# A nanobody at the surface of a VapC toxin

The starting design is a 113-residue nanobody aimed at a VapC family toxin from a type II toxin-antitoxin system in Cyanophyceae.

Target sequence: MPRYILDTDHISLLLGGHQPTRDRVFQSLSDCQITVISVQEVFNGWTGRLGSNNERIAVYERLYITTQLFQRITIVNYDEVADQVYQQIIQANSNLAKRRIENDIRIAAIALANQATIVTRNYRDFNLVPGLQIEDWSL

Starting nanobody: DVQLQASGGGSVQAGGSLRLSCVASQNTSDFYLVGWYRQVPGSQRERVALIYLELIIYAGSVEGRFTISRDNAKNSIYLQMNNLKPEDSAVYYCRANDKGQYWGQGTQVTVSS

Backbone model:
């Protein structure tokens, strides 16, 4: 049974109305999930913009719309197994810690622990994780 | 293109043992991840045991009773199942990942009380 985890970039595409991403997600909606790591990244991105623009209403409107999406899609937690897999990835290749991609590696660990394919535009970083299945639905 | 063939299931009384085997069509040293999963009708497939690189993980319900291993010389992945319980009854599937993800067809384990 296929399971897909959408990376943060695909969540942004979905929220922005990107048609190829929306079409592919709707074809497999019951098999699509996101991680709590991506929830963290989306919220950090919007809250960080509160200090850098003068349109706070628009930022909070985007946060509100985003919470509506998160209520309709399964969110996969970062648990002890995912953390063990994360630590093993870093132990096997300590150079990954130098790339400042810790969140990407945590998302990868969740996917490996849950036998899921990562759906992302960031093949470059995710391809460094041994055993990970990667697809790009943005094309 | 990788084929995984799971075998070794059967019926056993509670407290008994079984050893599951999963033979790969290519060298198992190429897999970064191997695992055993199980499924009962109407439930999701659950992880039983996993080897990822040097990491070995067991589901809490089987820890101390089951042992995952692999023998790359025989292109095989094993699950030694001791002190079996009726709740261990399920179809067991092997899994392996290199750049792809592969599943065996499953082998039935039935544990009677």

Numbering runs sequentially along each chain and follows no antibody scheme. All structures here are computed, and the effect of each mutation is inferred from those models, not measured.

The nanobody's CDR2 lies along a target helix bearing V81, Q84, V85, Q88 and I89, and also reaches target L112 and P130. CDR1 meets the target loop at P130 and G131, while CDR3 touches L112, Q115, G131 and Q133. From the framework, binder Y37 and W103 rest against target Q115, and binder R47 contacts target V81 and the A113 backbone.

Mutations always refer to the binder. Each variant is built on the best design so far, called the baseline, and compared with it.

## CDR2 and CDR3

Q: How does I57G/R95Y/G100S bind compared with the starting baseline?

A: It is predicted to bind far more weakly and is discarded. In the baseline, binder I57 packs against target V81 and Q84, binder R95 touches target Q115 and hydrogen-bonds to the L112 backbone, and the binder G100 backbone bonds to target Q133. The variant has no reliable pose. Removing the isoleucine side chain could cost helix packing, but any of the three mutations might be responsible.

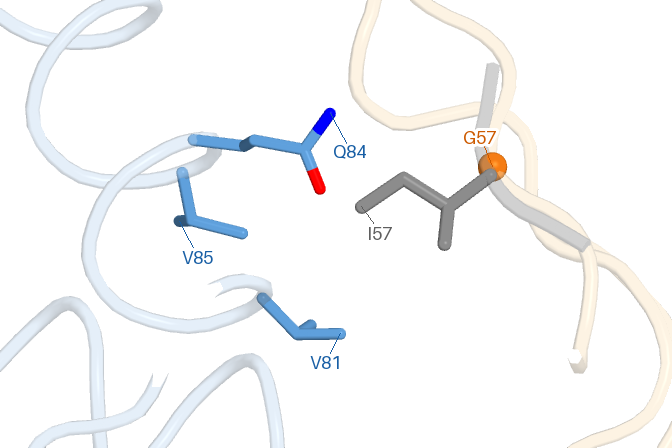
I57G near target V81, Q84 and V85, laid onto the baseline pose, with the old side chain gray, the new one orange and target residues blue. These views use one predicted model apiece and draw its polar contacts as dashes; the text follows the consensus of the predictions, so the two can differ.

Q: Rank E54K against the baseline: which binds more strongly?

A: The variant appears far stronger in the model and becomes the baseline. This CDR2 position only grazes target Q88 with either side chain, and binder N97 and Q101 actually lose packing against target G131 and Q115, respectively. Reversing a charge could alter longer-range electrostatics, but the contacts don't explain the gain.

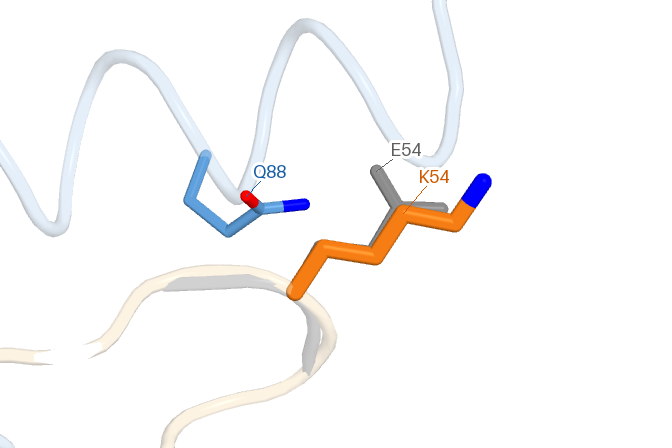
E54K beside target Q88.

Q: What does L53I/R95Q/Q101S do to the bound state?

A: It is predicted to stabilise it, and all three mutations carry forward. Binder I53 keeps leucine's contacts with target Q88 and P130, and binder S101 still rests on target Q133. Binder Q95 retains packing on target Q115 and adds a hydrogen bond, a natural pairing of two amides. The binder K54 backbone also gains a bond to target Q88, and binder N97 packs on target G131 again. The credit belongs to the set.

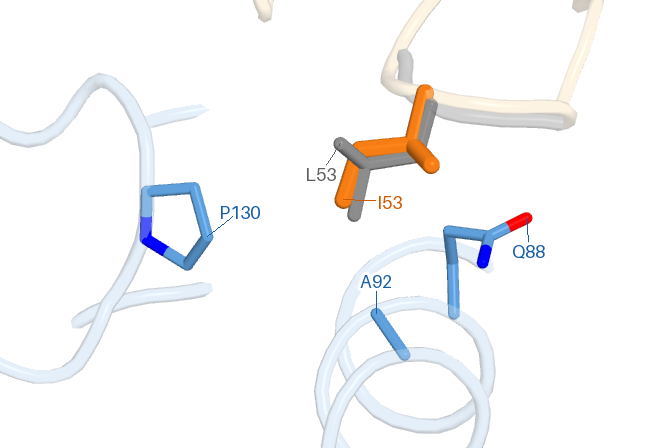
L53I with target Q88, A92 and P130.

## Around target L112, Q133 and Q88

Q: A colleague asks whether L33F binds better or worse than the baseline. What is your view?

A: It is predicted to bind worse, so leucine stays. Binder L33, in CDR1, only brushes target L112 and Q115. Phenylalanine packs against both, but binder Q95 loses its own packing on target Q115. The larger ring may gain its contacts at a neighbour's expense.

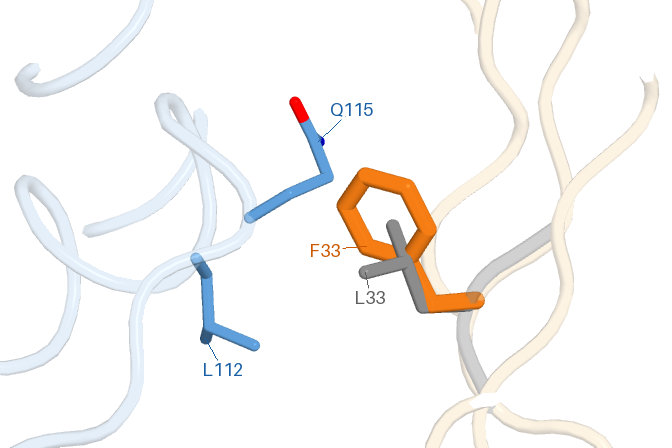
L33F next to target L112 and Q115.

Q: How does D98G bind compared with the baseline?

A: It binds more tightly in the prediction and is kept. Binder D98, in CDR3, has only glancing contact with target G131 and Q133, and glycine just skims Q133. Backbone hydrogen bonds from binder K99 and G100 to target Q133 disappear, so the contacts don't account for the improvement. Shedding a charge or freeing the loop might help.

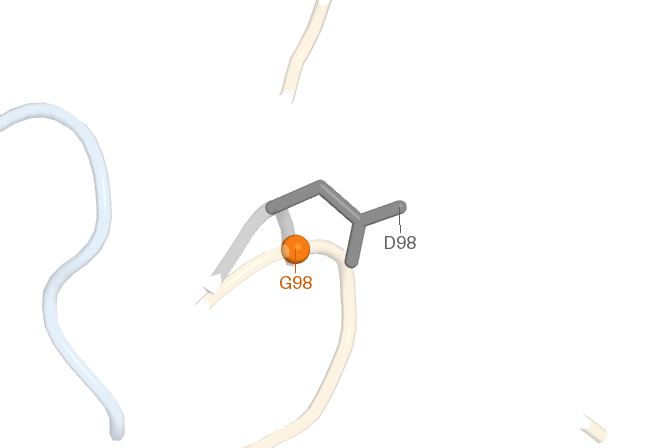
D98G, with no target residue close enough to be drawn.

Q: Between K54E and the baseline, which is the stronger binder?

A: Neither; their predicted binding is about equal, and K54 stays. Both residues hydrogen-bond to target Q88 through the backbone, which needs no particular side chain. This mutation undoes E54K without undoing its large gain, so any benefit of lysine seems to depend on the surrounding sequence.

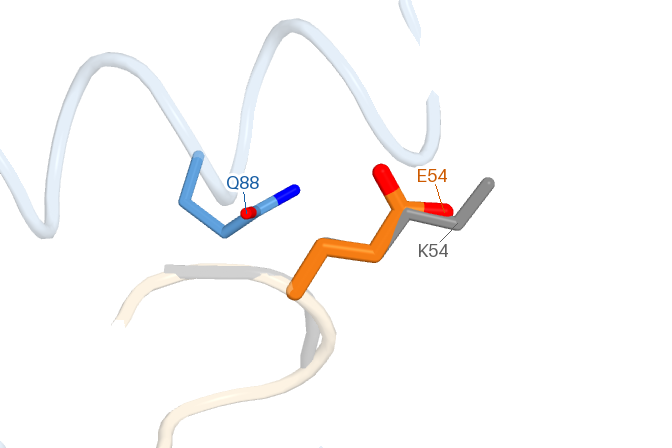
K54E beside target Q88.

## The target helix and its neighbours

Q: How would you characterise the effect of Y32R/L33I/L55Y on the bound state?

A: The model has it greatly destabilised, and the baseline stands. Before the change, binder Y32 covers target P130 and G131, and binder L33 now packs on target L112. Binder L55 lies against target Q84, V85 and Q88, with a backbone bond to Q88. No dependable pose emerges afterwards. Added charge, altered branching and extra bulk are all possible causes.

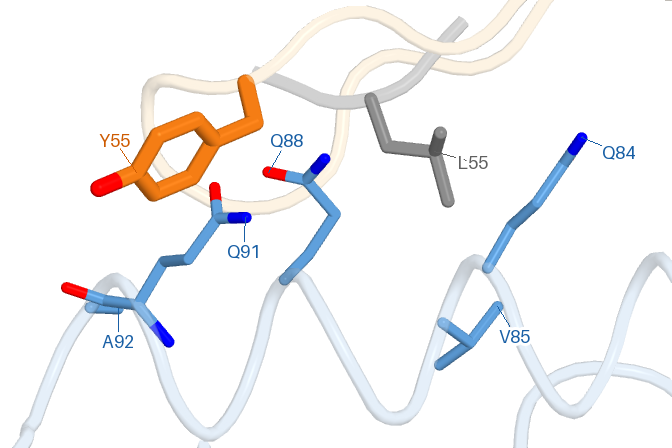
L55Y with target Q84, V85, Q88, Q91 and A92.

Q: What would you tell a colleague wondering how Y52H affects binding?

A: Predicted binding is far weaker, so tyrosine stays. Binder Y52, in CDR2, packs against target V85, Q88, I89, L112 and P130 and hydrogen-bonds to the P130 backbone. Histidine keeps that bond but packs only on I89 and L112. Binder Y32 also loses target G131, and binder K54 loses its bond to target Q88. The smaller, more polar ring probably fills this largely hydrophobic site poorly.

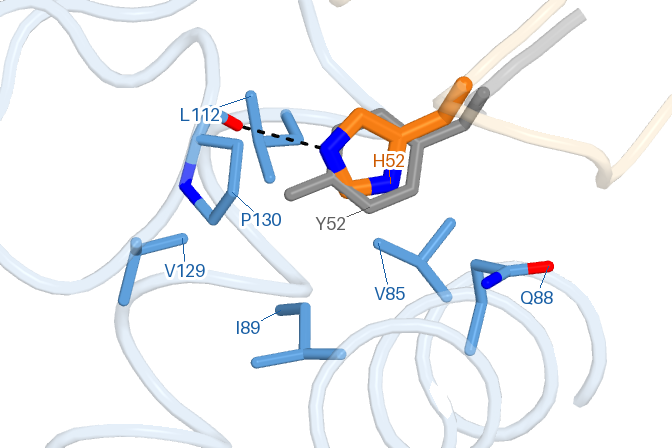
Y52H among target V85, Q88, I89, L112, V129 and P130.

Q: How does L33A bind relative to the baseline?

A: It is expected to bind more weakly and is dropped. Binder L33 reaches target L112, whereas alanine makes no lasting target contact. Binder Y52 also loses its packing on target P130. Alongside L33F, this suggests that a mid-sized side chain fits best and may help position its neighbours.

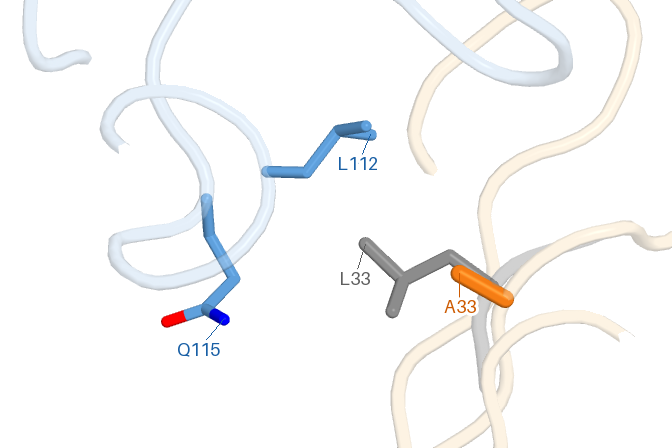
L33A near target L112 and Q115.

Q: Which ranks higher for binding, Y52K/I57L/G98F or the baseline?

A: The baseline, by a wide predicted margin, and it stays. The mutations replace binder Y52 in its hydrophobic site, reshape binder I57 against target V81 and Q84, and add a ring where binder G98 skims target Q133. The model cannot place the variant with confidence. A charged lysine would seem ill suited to the tyrosine's site, though its effect isn't isolated.

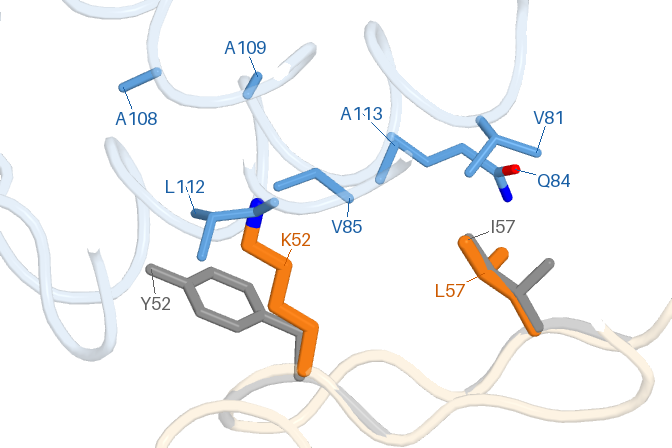
Y52K and I57L laid onto the baseline pose, with target residues including V81, Q84, V85, L112 and A113.

Q: What is the impact of L55E on the bound state?

A: It is sharply destabilised in the prediction, so leucine remains. Binder L55 covers target V85 between Q84 and Q88, while the glutamate variant has no trustworthy pose. A carboxylate here would probably give up water without finding a charged partner, and it offers the valine less nonpolar surface.

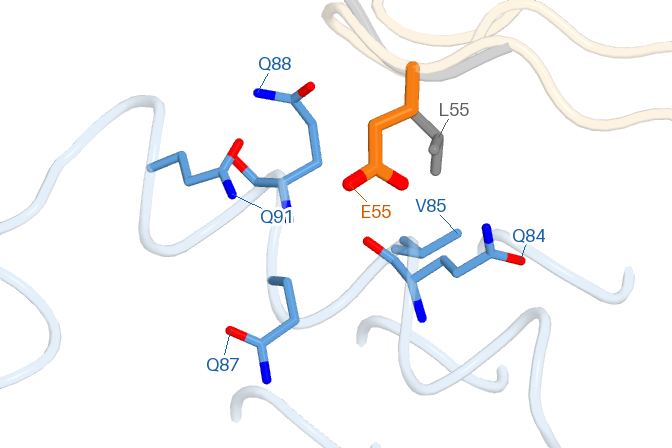
L55E laid onto the baseline pose, with target Q84, V85, Q87, Q88 and Q91.

## The target's P130 loop and adjoining surface

Q: A colleague wants an opinion on L33M/N97L/G100H. How does its binding compare with the baseline's?

A: It is modelled as far poorer, and nothing carries forward. Binder M33 still touches target L112, and binder H100, like glycine, only grazes target Q133. Binder N97 packs on target G131 and hydrogen-bonds to its backbone; leucine packs on G131 and Q133 but cannot make that bond. Binder Y52 loses packing on target P130, and binder Q95 and W103 lose it on target Q115. The missing bond is a plausible but unproven cause.

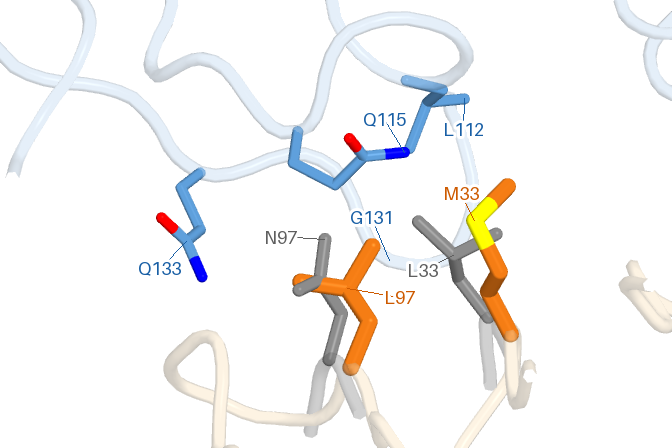
N97L and L33M with target L112, Q115, G131 and Q133.

Q: How does L33F bind compared with the baseline, now that G98 is in place?

A: It is again predicted to bind more weakly and is set aside. This time leucine and phenylalanine both pack on target L112, and no other contact changes. The contacts leave the result unexplained, though it agrees with a preference for leucine's size and shape.

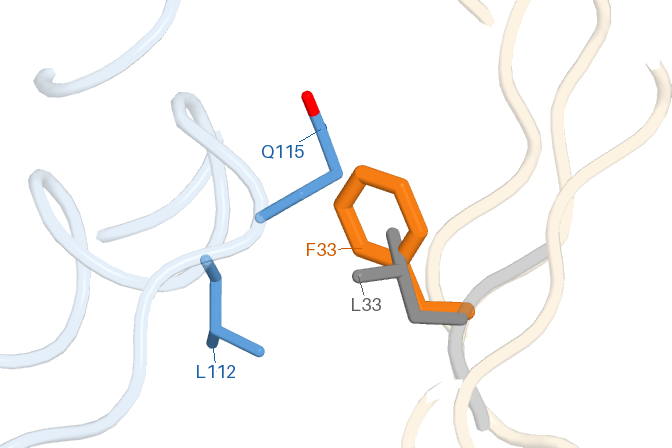
L33F in the G98 background, next to target L112 and Q115.

Q: Rank Y32P against the baseline: which binds more strongly?

A: They look about equivalent in the model, and Y32 is retained. Binder Y32 covers target P130 and G131, while proline touches only P130. Binder Q95 gains a hydrogen bond to target Q115, which may offset the loss. An aromatic ring seems dispensable at this CDR1 position.

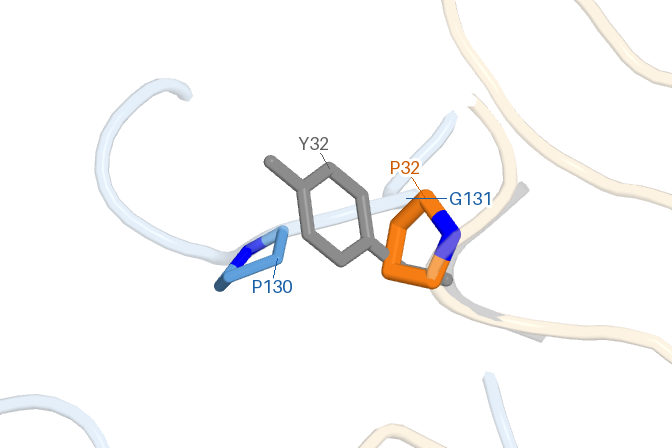
Y32P against target P130 and G131.

Q: How does L55F affect the bound state?

A: It is predicted to destabilise it greatly, and the baseline holds. Phenylalanine still touches target Q84 and Q88, but loses leucine's packing on V85 and the backbone bond to Q88. Binder Y52 loses packing on target P130, and binder I57 loses target Q84. Taken with L55E, this suggests that the site needs leucine's shape as well as its hydrophobicity.

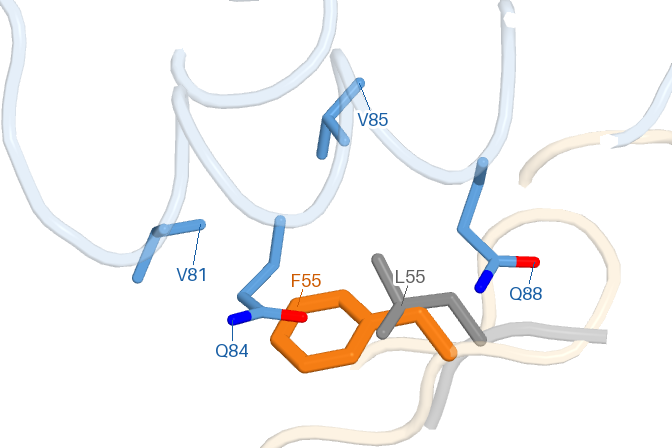
L55F along target V81, Q84, V85 and Q88.

Q: If a colleague asks whether Y52L/N97I/G98E binds better or worse than the baseline, what is the verdict?

A: Far worse, according to the prediction, so it is not adopted. The variant has no credible pose. It removes the side chains through which binder Y52 and N97 bond to the backbone of target P130 and G131, and returns an acid to binder position 98 near target Q133. Each could contribute, and their effects can't be separated.

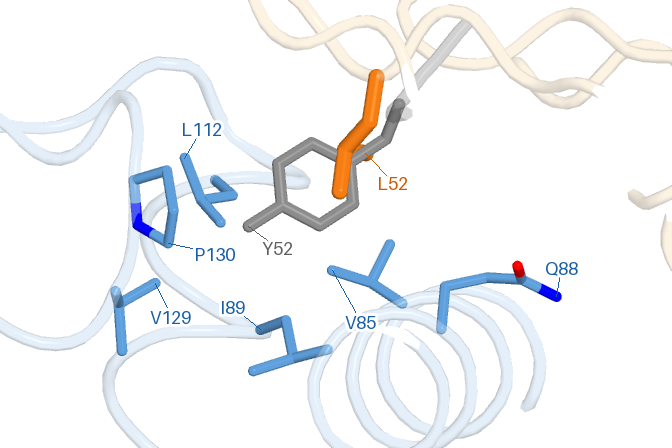
Y52L among target V85, Q88, I89, L112, V129 and P130.

## The interface as a whole

The best design carries L53I/E54K/R95Q/D98G/Q101S. Its interface is confidently modelled, and it is predicted to bind far better than the starting nanobody.

Final nanobody: DVQLQASGGGSVQAGGSLRLSCVASQNTSDFYLVGWYRQVPGSQRERVALIYIKLIIYAGSVEGRFTISRDNAKNSIYLQMNNLKPEDSAVYYCQANGKGSYWGQGTQVTVSS

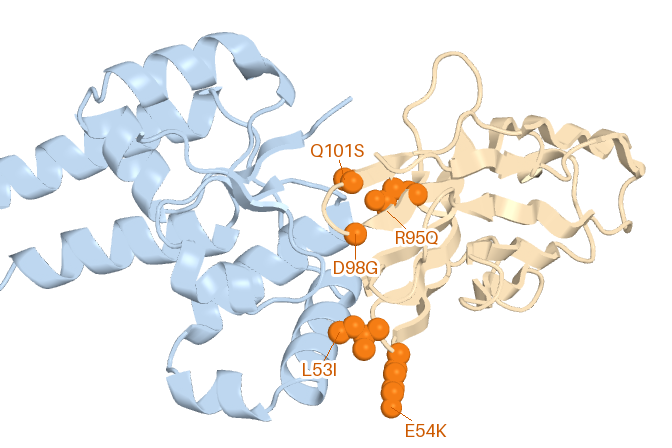
The final complex, with the target pale blue, the binder pale orange and side chains that differ from the start as orange spheres.

For this target, the predictions favor a closely fitted hydrophobic CDR2. Binder position 52 suits a tyrosine that spans target V85, I89 and L112 and bonds to the P130 backbone. Position 55 suits leucine over target V85, and position 33 suits leucine against target L112. Binder I53 and I57 extend the packing, though neither is tested alone.

Around this core, the favored design places binder Y37, Q95 and W103 against target Q115, binder R47 at the target A113 backbone, binder N97 at the target G131 backbone and binder S101 on target Q133. The individual importance of these contacts remains untested. Glycine is favored over aspartate at binder position 98, while position 32 tolerates proline and position 54 accepts either charge in the improved background.

The predictions argue against histidine at binder position 52, an acid or aromatic ring at 55, and shrinking to alanine or enlarging to phenylalanine at 33. Across those three positions, they favor side chains that fit the target without disturbing their neighbours' contacts.